# Side-chain substitutions in a nanobody modelled against a fructose PTS IIA component

A glutamate sits among leucines, a methionine and a proline on a helical face of the target, the PTS system fructose IIA component from Erysipelothrix. Its charge gives a largely hydrophobic surface a partner for hydrogen bonds. The binder is a 112-residue nanobody.

Target sequence: MIGIIVTGHGRFAEGLSSSVELIAGAQPQYKSVLFLEESGPEKLSSDLKEAIAEVNTGEGVLVFTDLKGGTPFKESVMIAMNHTDVHVLAGTNLPMLLEASLMRLSEPAIYDFAKSLAETGASQVELFEMPEAEEASDDFSDGI

Starting nanobody: EVQLVESGGGLVQAGGSLRLSCVASGITFNTPLMAWYRQPPGNERDWVATIVFHSTRYADSVKGRFTVSRDNAKNTLYLQMNSLEPEDTATYYCWDRIRNIWGQGTLVTVSS

Folding the sequences together gives this model.
């Protein structure tokens, strides 16, 4: 099946992956790669290459990153430039990872799946709005 | 408290169609991770179909004949069953994966 890598600043990958495990159960071909303060770009790149090789069984790998343009994203893109079966997403949230983890047995091209995951992530971001109260005037406020 | 209520089951001839509904009652909420299962008489529950956000999957035995869909405005999950066969006879259940709750089931009987 498609491999999954989650990477980001600090414990981003650990935090989201703990929620994935809680909701979706233990996931095969799934790795977290942390970018901690003591880590440098070279260690991160090495860790990403190792993780990608471990989860790729021939159906490709999706790499989920936190900030677009951040170091985890840039290192992942540099690896993907040399591998047509590695695709990188940024701005990752829990809905993206849940759909990826539960539905990655898809026959369609990994790129089309990645686009759908980005759409899911965007669609699940919203501000809760209280339902508009019906405009019931205080007509009874004068009843005294 | 949240409850799932299935409906739309009944007796149908082979080759016919039915649409099952699963309504989440009690509290209005989004149910993004849902599935349909069925239990044939005297057998265990078998997976039928899953819907996770924008993605759907089907068991091989129903692929191309059954379609899962959702109406978020009505908080309702649907299972459209076409080209029904006697082997589709079962009690059909919906399942909410996040809350780990099941409906009570709706019986579908497909006659030859």
């Amino acid at each position: 099946m498609i491999g999954i890598i989650v990477t980001g600043h600090g414990r981003f990958a650990e935090g989201l992956s703990s929620s994935v495990e809680l909701i979706a159960g233990a996931q095969p071909q799934y790795k977290s790669v942390l970018f901690l303060e003591e880590s440098g770009p070279e260690k991160l790149s090495s860790d990403l290459k190792e993780a990608i090789a471990e989860v790729n069984t021939g159906e490709g790998v999706l790499v989920f990153t936190d900030l677009k343009g951040g170091t985890p994203f840039k290192e992942s893109v540099m690896i993907a430039m040399n591998h047509t079966d590695v695709h990188v997403l940024a701005g990752t949230n829990l809905p993206m990872l849940l759909e990826a983890s539960l539905m990655r047995l898809s026959e369609p091209a990994i790129y089309d799946f990645a686009k759908s995951l980005a759409e899911t992530g965007a669609s699940q971001v919203e501000l809760f709005e209280m339902p508009e109260a019906e405009e019931a005037s205080d007509d009874f406020s004068d009843g005294i | 408290e949240v409850q799932l209520v299935e409906s739309g089951g009944g007796l149908v001839q082979a080759g016919g169609s039915l649409r099952l509904s699963c309504v989440a009652s009690g509290i209005t909420f989004n149910t993004p991770l849902m599935a349909w299962y069925r239990q044939p008489p005297g057998n265990e529950r078998d997976w039928v179909a899953t819907i996770v956000f924008h993605s759907t999957r089907y068991a091989d035995s129903v692929k191309g004949r059954f379609t899962v869909s959702r109406d978020n405005a009505k908080n309702t999950l649907y299972l459209q069953m076409n080209s029904l066969e006697p082997e589709d006879t079962a009690t059909y259940y919906c399942w909410d994966r996040i809350r780990n709750i099941w409906g009570q089931g709706t019986l579908v009987t497909v006659s030859s």

All structures and outcomes here are computed rather than measured, and real binding may differ. Residues are numbered sequentially along each chain, without an antibody numbering scheme.

The glutamate is target E99, and the starting nanobody meets it through CDR2. Binder V52 rests against target E99, L102 and M103, with F53 covering an adjacent patch. Binder H54 and S55 hydrogen-bond to target T120 and E99, respectively. From CDR3, R97 touches target L102 and bonds to the backbone of I23 and A24.

Every substitution is in the binder. Each variant is built on, and compared with, the best design so far, called the reference.

## 1. S55→R + R97→E + I98→T

S55→R + R97→E + I98→T may render the binder less potent than the reference. The variant cannot be placed reliably on the target. It replaces the serine that bonds to target E99 and reverses the charge of the arginine that bonds to the target backbone, while binder I98 has no stable contact to lose. The effects cannot be separated, and the starting design remains the reference.

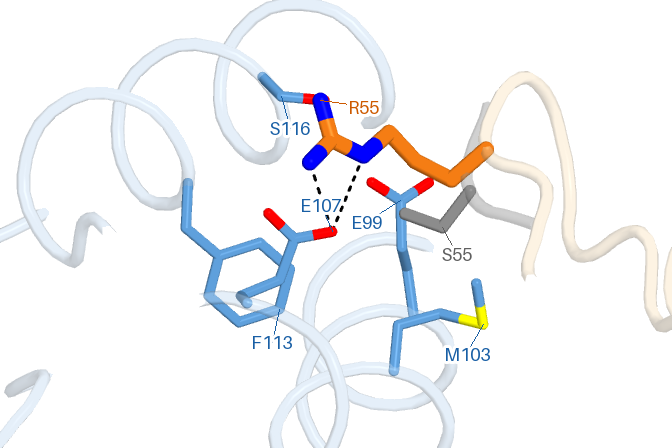
S55→R is shown near target E99, M103 and E107, with the old side chain gray, the new one orange and target residues blue. Throughout, dashed lines are the polar contacts of just the one model drawn; some don't hold up in repeat predictions, and the text doesn't count them.

## 2. I98→L

Once I98→L is introduced, the predicted interaction persists essentially unaltered. The new CDR3 leucine only grazes target I23. Elsewhere, binder T50 meets target M103 and H54 gains a backbone hydrogen bond to E99, without evident benefit. Exchanging similar hydrophobic residues at the fringe appears to matter little, and I98 stays.

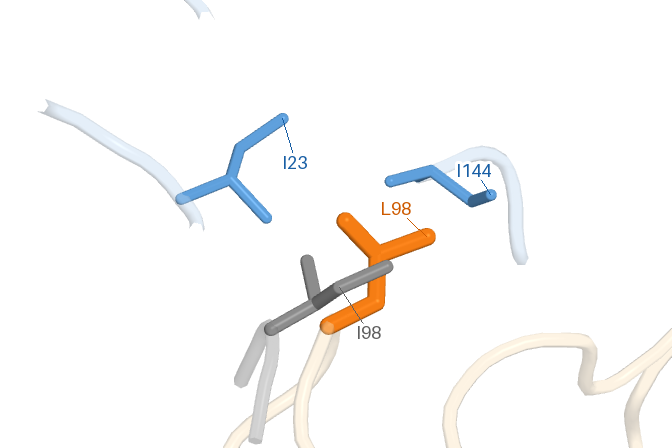
I98→L is shown with target I23 and I144.

## 3. H54→R

H54→R renders the binder more potent in the model. The histidine touches and hydrogen-bonds to target T120. Arginine stays against T120, hydrogen-bonds to S116 instead, and forms a salt bridge with E119. Its length and positive charge plausibly suit this polar, acidic stretch of helix. The variant becomes the reference.

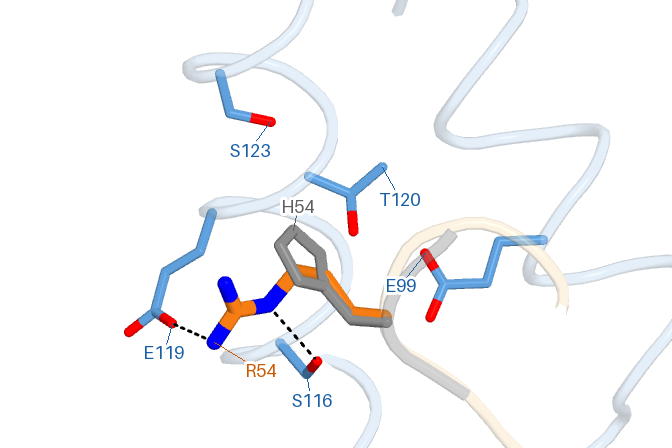
H54→R is shown with target S116, E119 and T120.

## 4. F53→Y

With F53→Y, predicted affinity for the target improves. Tyrosine retains the ring's contacts with target P95, E99, T120 and Q124 but gives up L98, and neighbouring binder R54 gains a backbone hydrogen bond to E99. The hydroxyl has no identified bonding partner, so the benefit may come from a subtle reseating of CDR2. Y53 is carried forward.

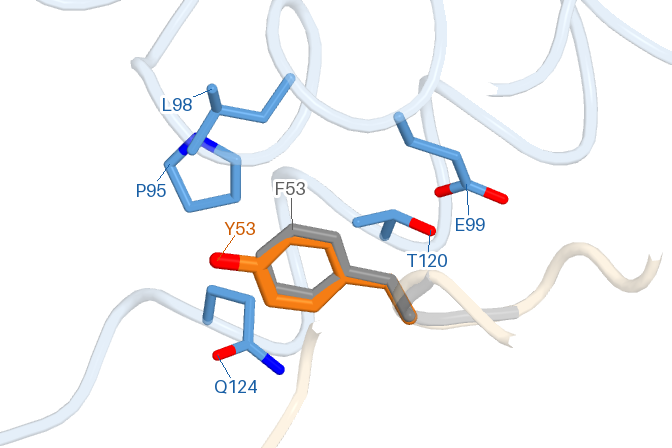
F53→Y is shown among target P95, L98, E99, T120 and Q124.

## 5. L33→Y

Put simply, L33→Y is predicted to make the binder stick far less tightly. Both side chains at this CDR1 position touch target L102, but with tyrosine the nanobody sits differently and binder R97 loses its own contact with L102. The larger ring probably crowds a space that leucine fits. L33 is kept.

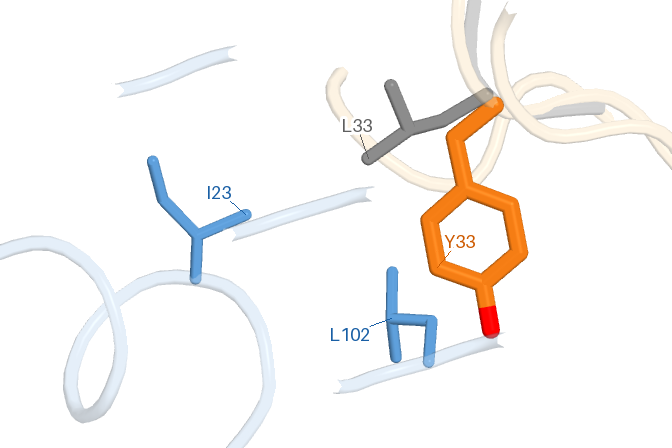
L33→Y is shown with target I23 and L102.

## 6. L33→F

With L33→F, binding would probably be compromised. Phenylalanine reaches target I23 and L98 as well as L102, yet binder R97 again leaves L102, and R54 loses its hydrogen bond to target S116. Even without a hydroxyl, a ring here seems to gain hydrophobic contact at the expense of other binder residues. The reference is unchanged.

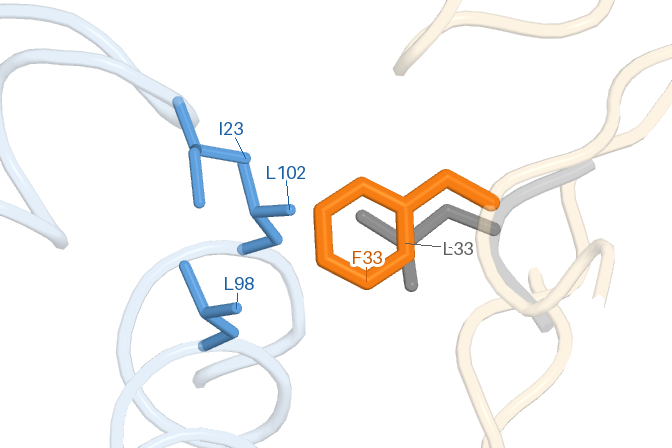
L33→F is shown with target I23, L98 and L102.

## 7. Y53→F + R54→S + R57→A

Y53→F + R54→S + R57→A may render the binder far less potent than the reference. Phenylalanine preserves the tyrosine's contacts. Serine hydrogen-bonds to target E99, S116 and T120 but forfeits the E119 salt bridge. Alanine only brushes target M103 and S106, against which R57 rests, and binder S55 loses a backbone bond to E99. The cost cannot be assigned to any one substitution, and none is retained.

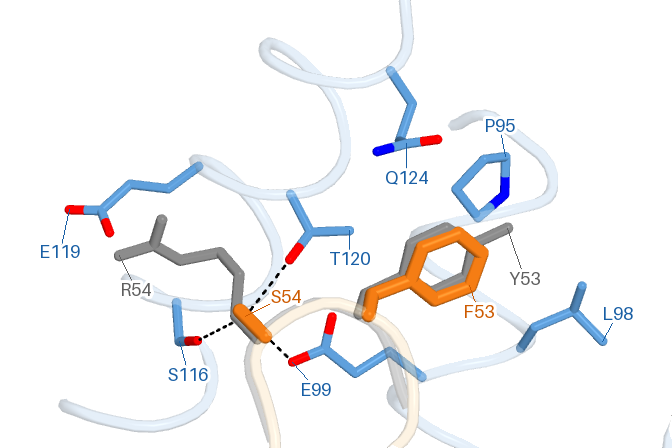
Y53→F and R54→S are shown with target P95, E99, S116, E119 and T120.

## 8. R57→Y

Once R57→Y is introduced, the predicted interaction weakens sharply. The flexible CDR2 arginine lies along target M103 and S106, whereas the tyrosine variant has no dependable placement. A rigid ring may fit this edge poorly, though there are no reliable contacts to confirm it. R57 stays in the reference.

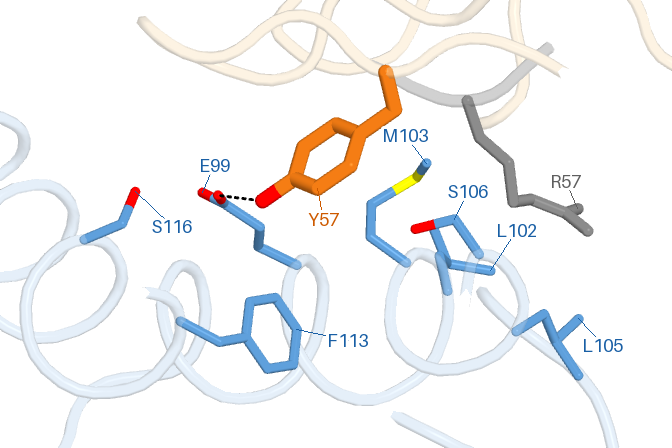
R57→Y is shown near target L102, M103, L105 and S106.

## 9. L33→S

L33→S renders the binder less potent in the model. Serine makes no lasting contact in place of leucine's with target L102. As with phenylalanine, binder R97 loses L102 and R54 loses its bond to target S116. Since both larger and smaller residues fare worse, leucine may help set how the loops sit on the target. It is retained.

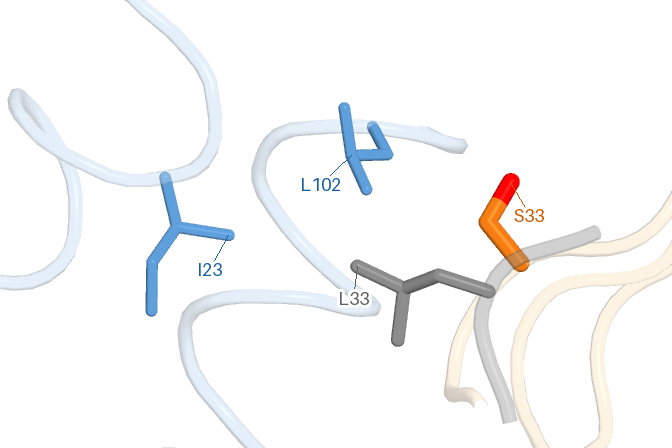
L33→S is shown with target I23 and L102.

## 10. P32→N

With P32→N, predicted affinity improves. The CDR1 proline has no persistent target contact, and asparagine only skims target Q124, while binder I27 comes to rest on target P131. So faint a direct contact explains little, but removing proline's backbone constraint may let the loop settle differently. This variant becomes the reference.

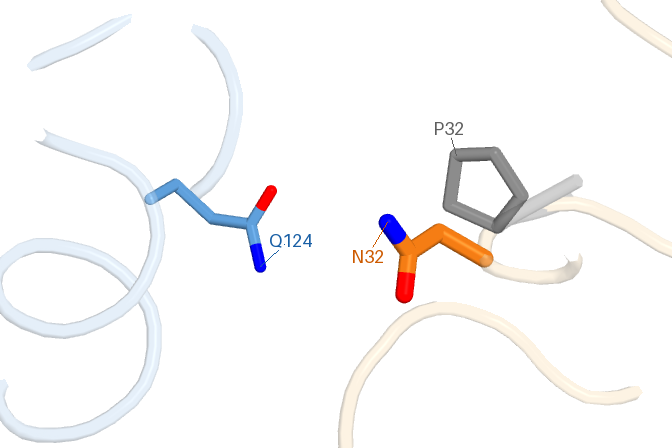
P32→N is shown with target Q124.

## 11. T28→F + T31→P + R57→Q

T28→F + T31→P + R57→Q is expected to make the binder stick more tightly. In CDR1, F28 meets target loop residue F128, an aromatic pairing that threonine cannot offer, while position 31 has no stable contact before or after. Q57 stays against target M103 and adds a hydrogen bond to its backbone. The arginine's contact with target S106 is lost, as is that of binder I27 with P131.

Either new interaction could contribute, as could stiffening of the loop by proline, but none is isolated. All three substitutions are carried forward.

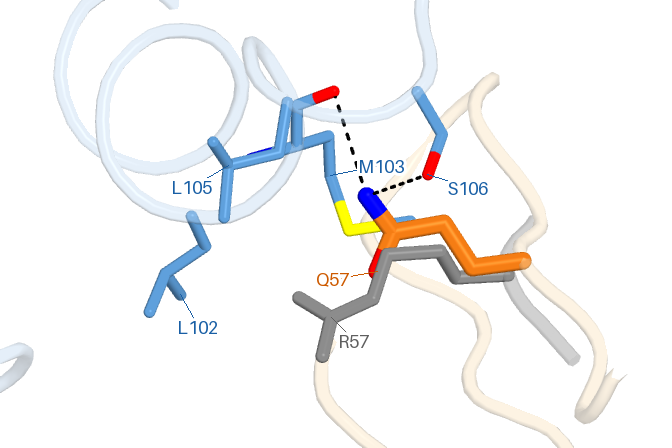
R57→Q is shown with target L102, M103, L105 and S106.

## 12. Y53→M

With Y53→M, binding would probably be severely compromised. Methionine touches the same target residues as tyrosine, namely P95, E99, T120 and Q124, but binder T50 loses target M103 and Q57 loses its bond to that residue's backbone. A flexible chain may brace CDR2 less well than a flat ring, even with the same neighbours. Y53 is kept.

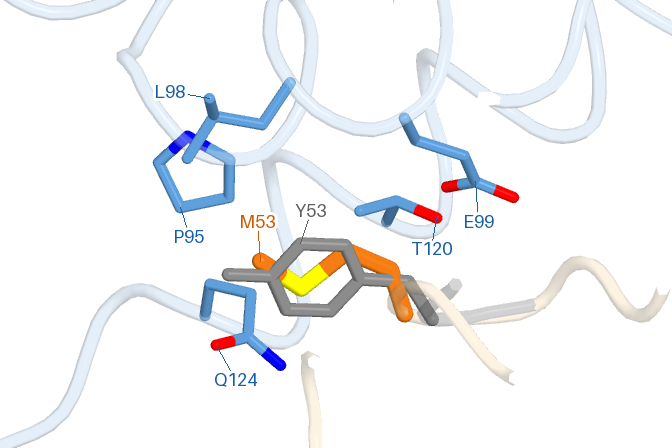
Y53→M is shown among target P95, L98, E99, T120 and Q124.

## 13. S55→K

S55→K may render the binder far less potent than the reference. Lysine reaches target F113 and forms a salt bridge with E107, and binder R97 gains contact with target I23. However, the serine's side-chain and backbone hydrogen bonds to E99 disappear, along with the T50 contact and Q57 bond to target M103. The new charge pair apparently cannot replace the close fit of a small hydroxyl-bearing residue. S55 stays.

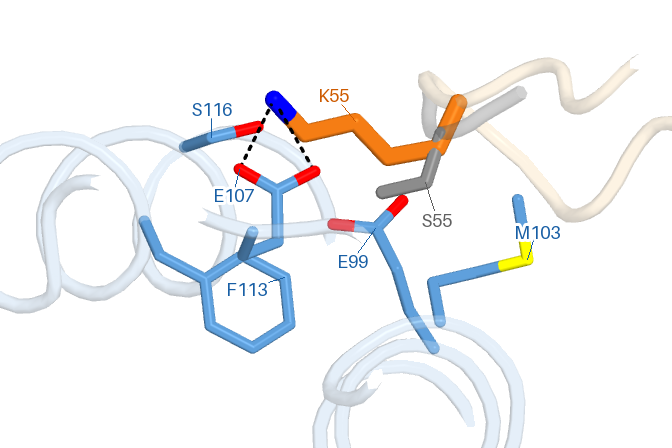
S55→K is shown with target E99, M103, E107 and F113.

## 14. R54→S

Once R54→S is introduced alone, the predicted interaction weakens. Serine keeps the backbone bond to target E99 and adds hydrogen bonds to E99 and T120, but the S116 bond and E119 salt bridge are lost and the nanobody moves on the target. Short-range hydrogen bonds seem not to make up for arginine's reach and charge. R54 is retained.

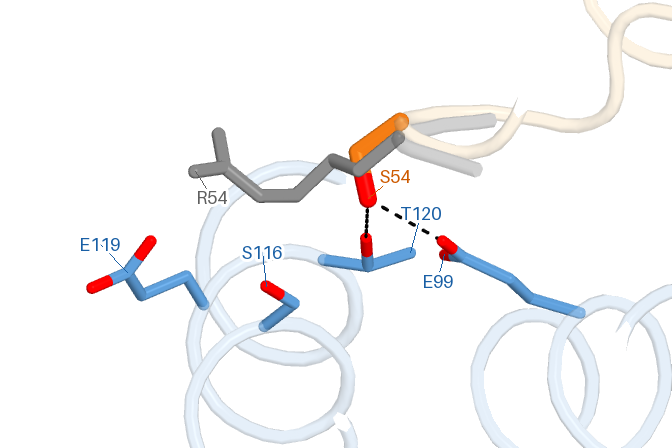
R54→S is shown with target E99, S116, E119 and T120.

## 15. L33→S

L33→S, applied to the updated reference, renders the binder less potent in the model. Leucine now lies only lightly against target I23, L98 and L102, and serine keeps just a trace of the L102 contact. Such small differences do not clearly explain the result, although it agrees with a role for leucine in supporting the loops. L33 stays.

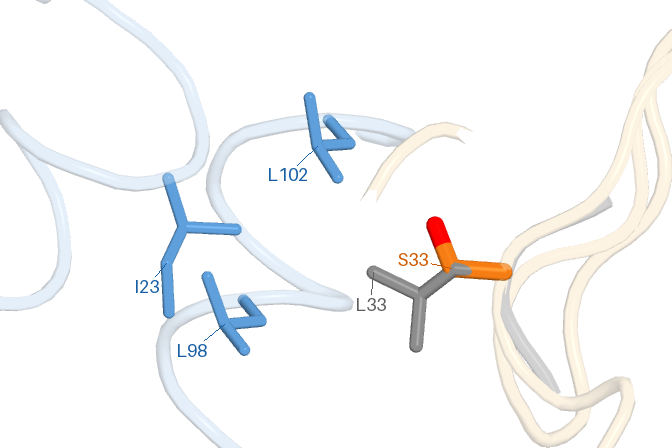
L33→S is shown with target I23, L98 and L102.

## 16. Y53→R

With Y53→R, predicted affinity falls steeply. The tyrosine's fit against target P95, E99, T120 and Q124 gives way to a complex too uncertain to interpret. Despite the nearby glutamate, this patch appears to prefer an aromatic face to a flexible, charged chain. The reference is unchanged.

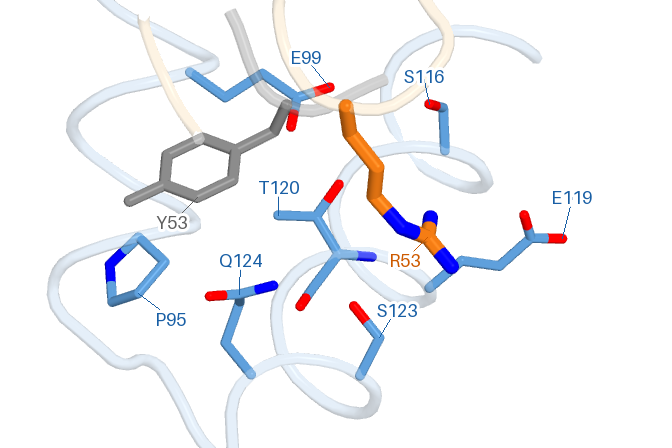
Y53→R is shown near target P95, E99, T120 and Q124.

## 17. R54→F

R54→F is predicted to make the binder stick far less tightly. No credible binding arrangement emerges. Phenylalanine can supply neither the salt bridge to target E119 nor the side-chain hydrogen bond to S116, and a nonpolar ring is probably ill suited to these partners. R54 is kept.

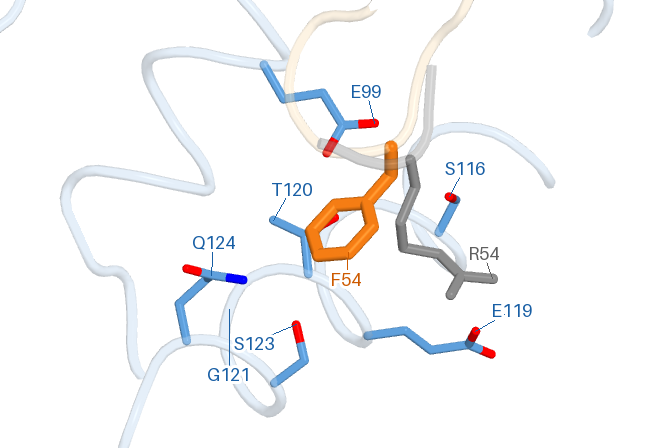
R54→F is shown near target S116, E119 and T120, with the variant laid onto the earlier design's pose.

## 18. F28→L + Y53→L + S55→I

With F28→L + Y53→L + S55→I, binding would probably be severely compromised. The variant's position on the target is unresolved. It removes the rings facing target F128 and the P95 patch, together with the hydroxyl that bonds to E99. Aliphatic side chains reproduce none of these features, but their individual costs are unknown. The variant is not adopted.

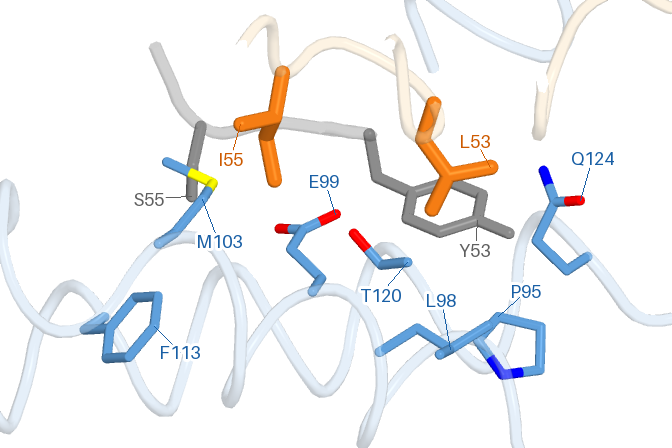
Y53→L and S55→I are shown near target P95, E99, M103, T120 and Q124.

## The best design

The best design is variant 11, which differs from the start by T28→F + T31→P + P32→N + F53→Y + H54→R + R57→Q. It is predicted to bind far better than the starting nanobody, and its interface is modelled with confidence.

Final nanobody: EVQLVESGGGLVQAGGSLRLSCVASGIFFNPNLMAWYRQPPGNERDWVATIVYRSTQYADSVKGRFTVSRDNAKNTLYLQMNSLEPEDTATYYCWDRIRNIWGQGTLVTVSS

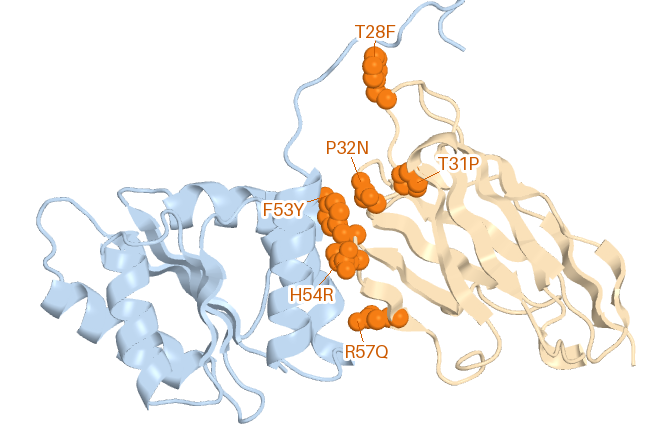
The final complex is shown with the target pale blue, the binder pale orange and side chains that differ from the start as orange spheres.

## What the target wants from a binder

The predictions favor an interface carried by CDR2 around target E99. Binder position 53 calls for an aromatic ring, preferably tyrosine, against P95, E99, T120 and Q124. Position 54 calls for a long, positive side chain, here arginine, that reaches S116 and E119. Position 55 suits serine, which bonds to E99 through both hydroxyl and backbone.

Around this core, binder T50, V52 and R97 cover target M103 and L102, and leucine is the preferred residue among those tried at position 33. Asparagine is favored over proline at 32. Binder F28 against target F128 and Q57 bonded to the M103 backbone are supported only as a group with P31.

The predictions disfavor rings or serine at 33, methionine or arginine at 53, serine or phenylalanine at 54, lysine at 55 and tyrosine at 57. They also argue against adding a contact or salt bridge at the cost of the existing fit around E99, L102 and M103.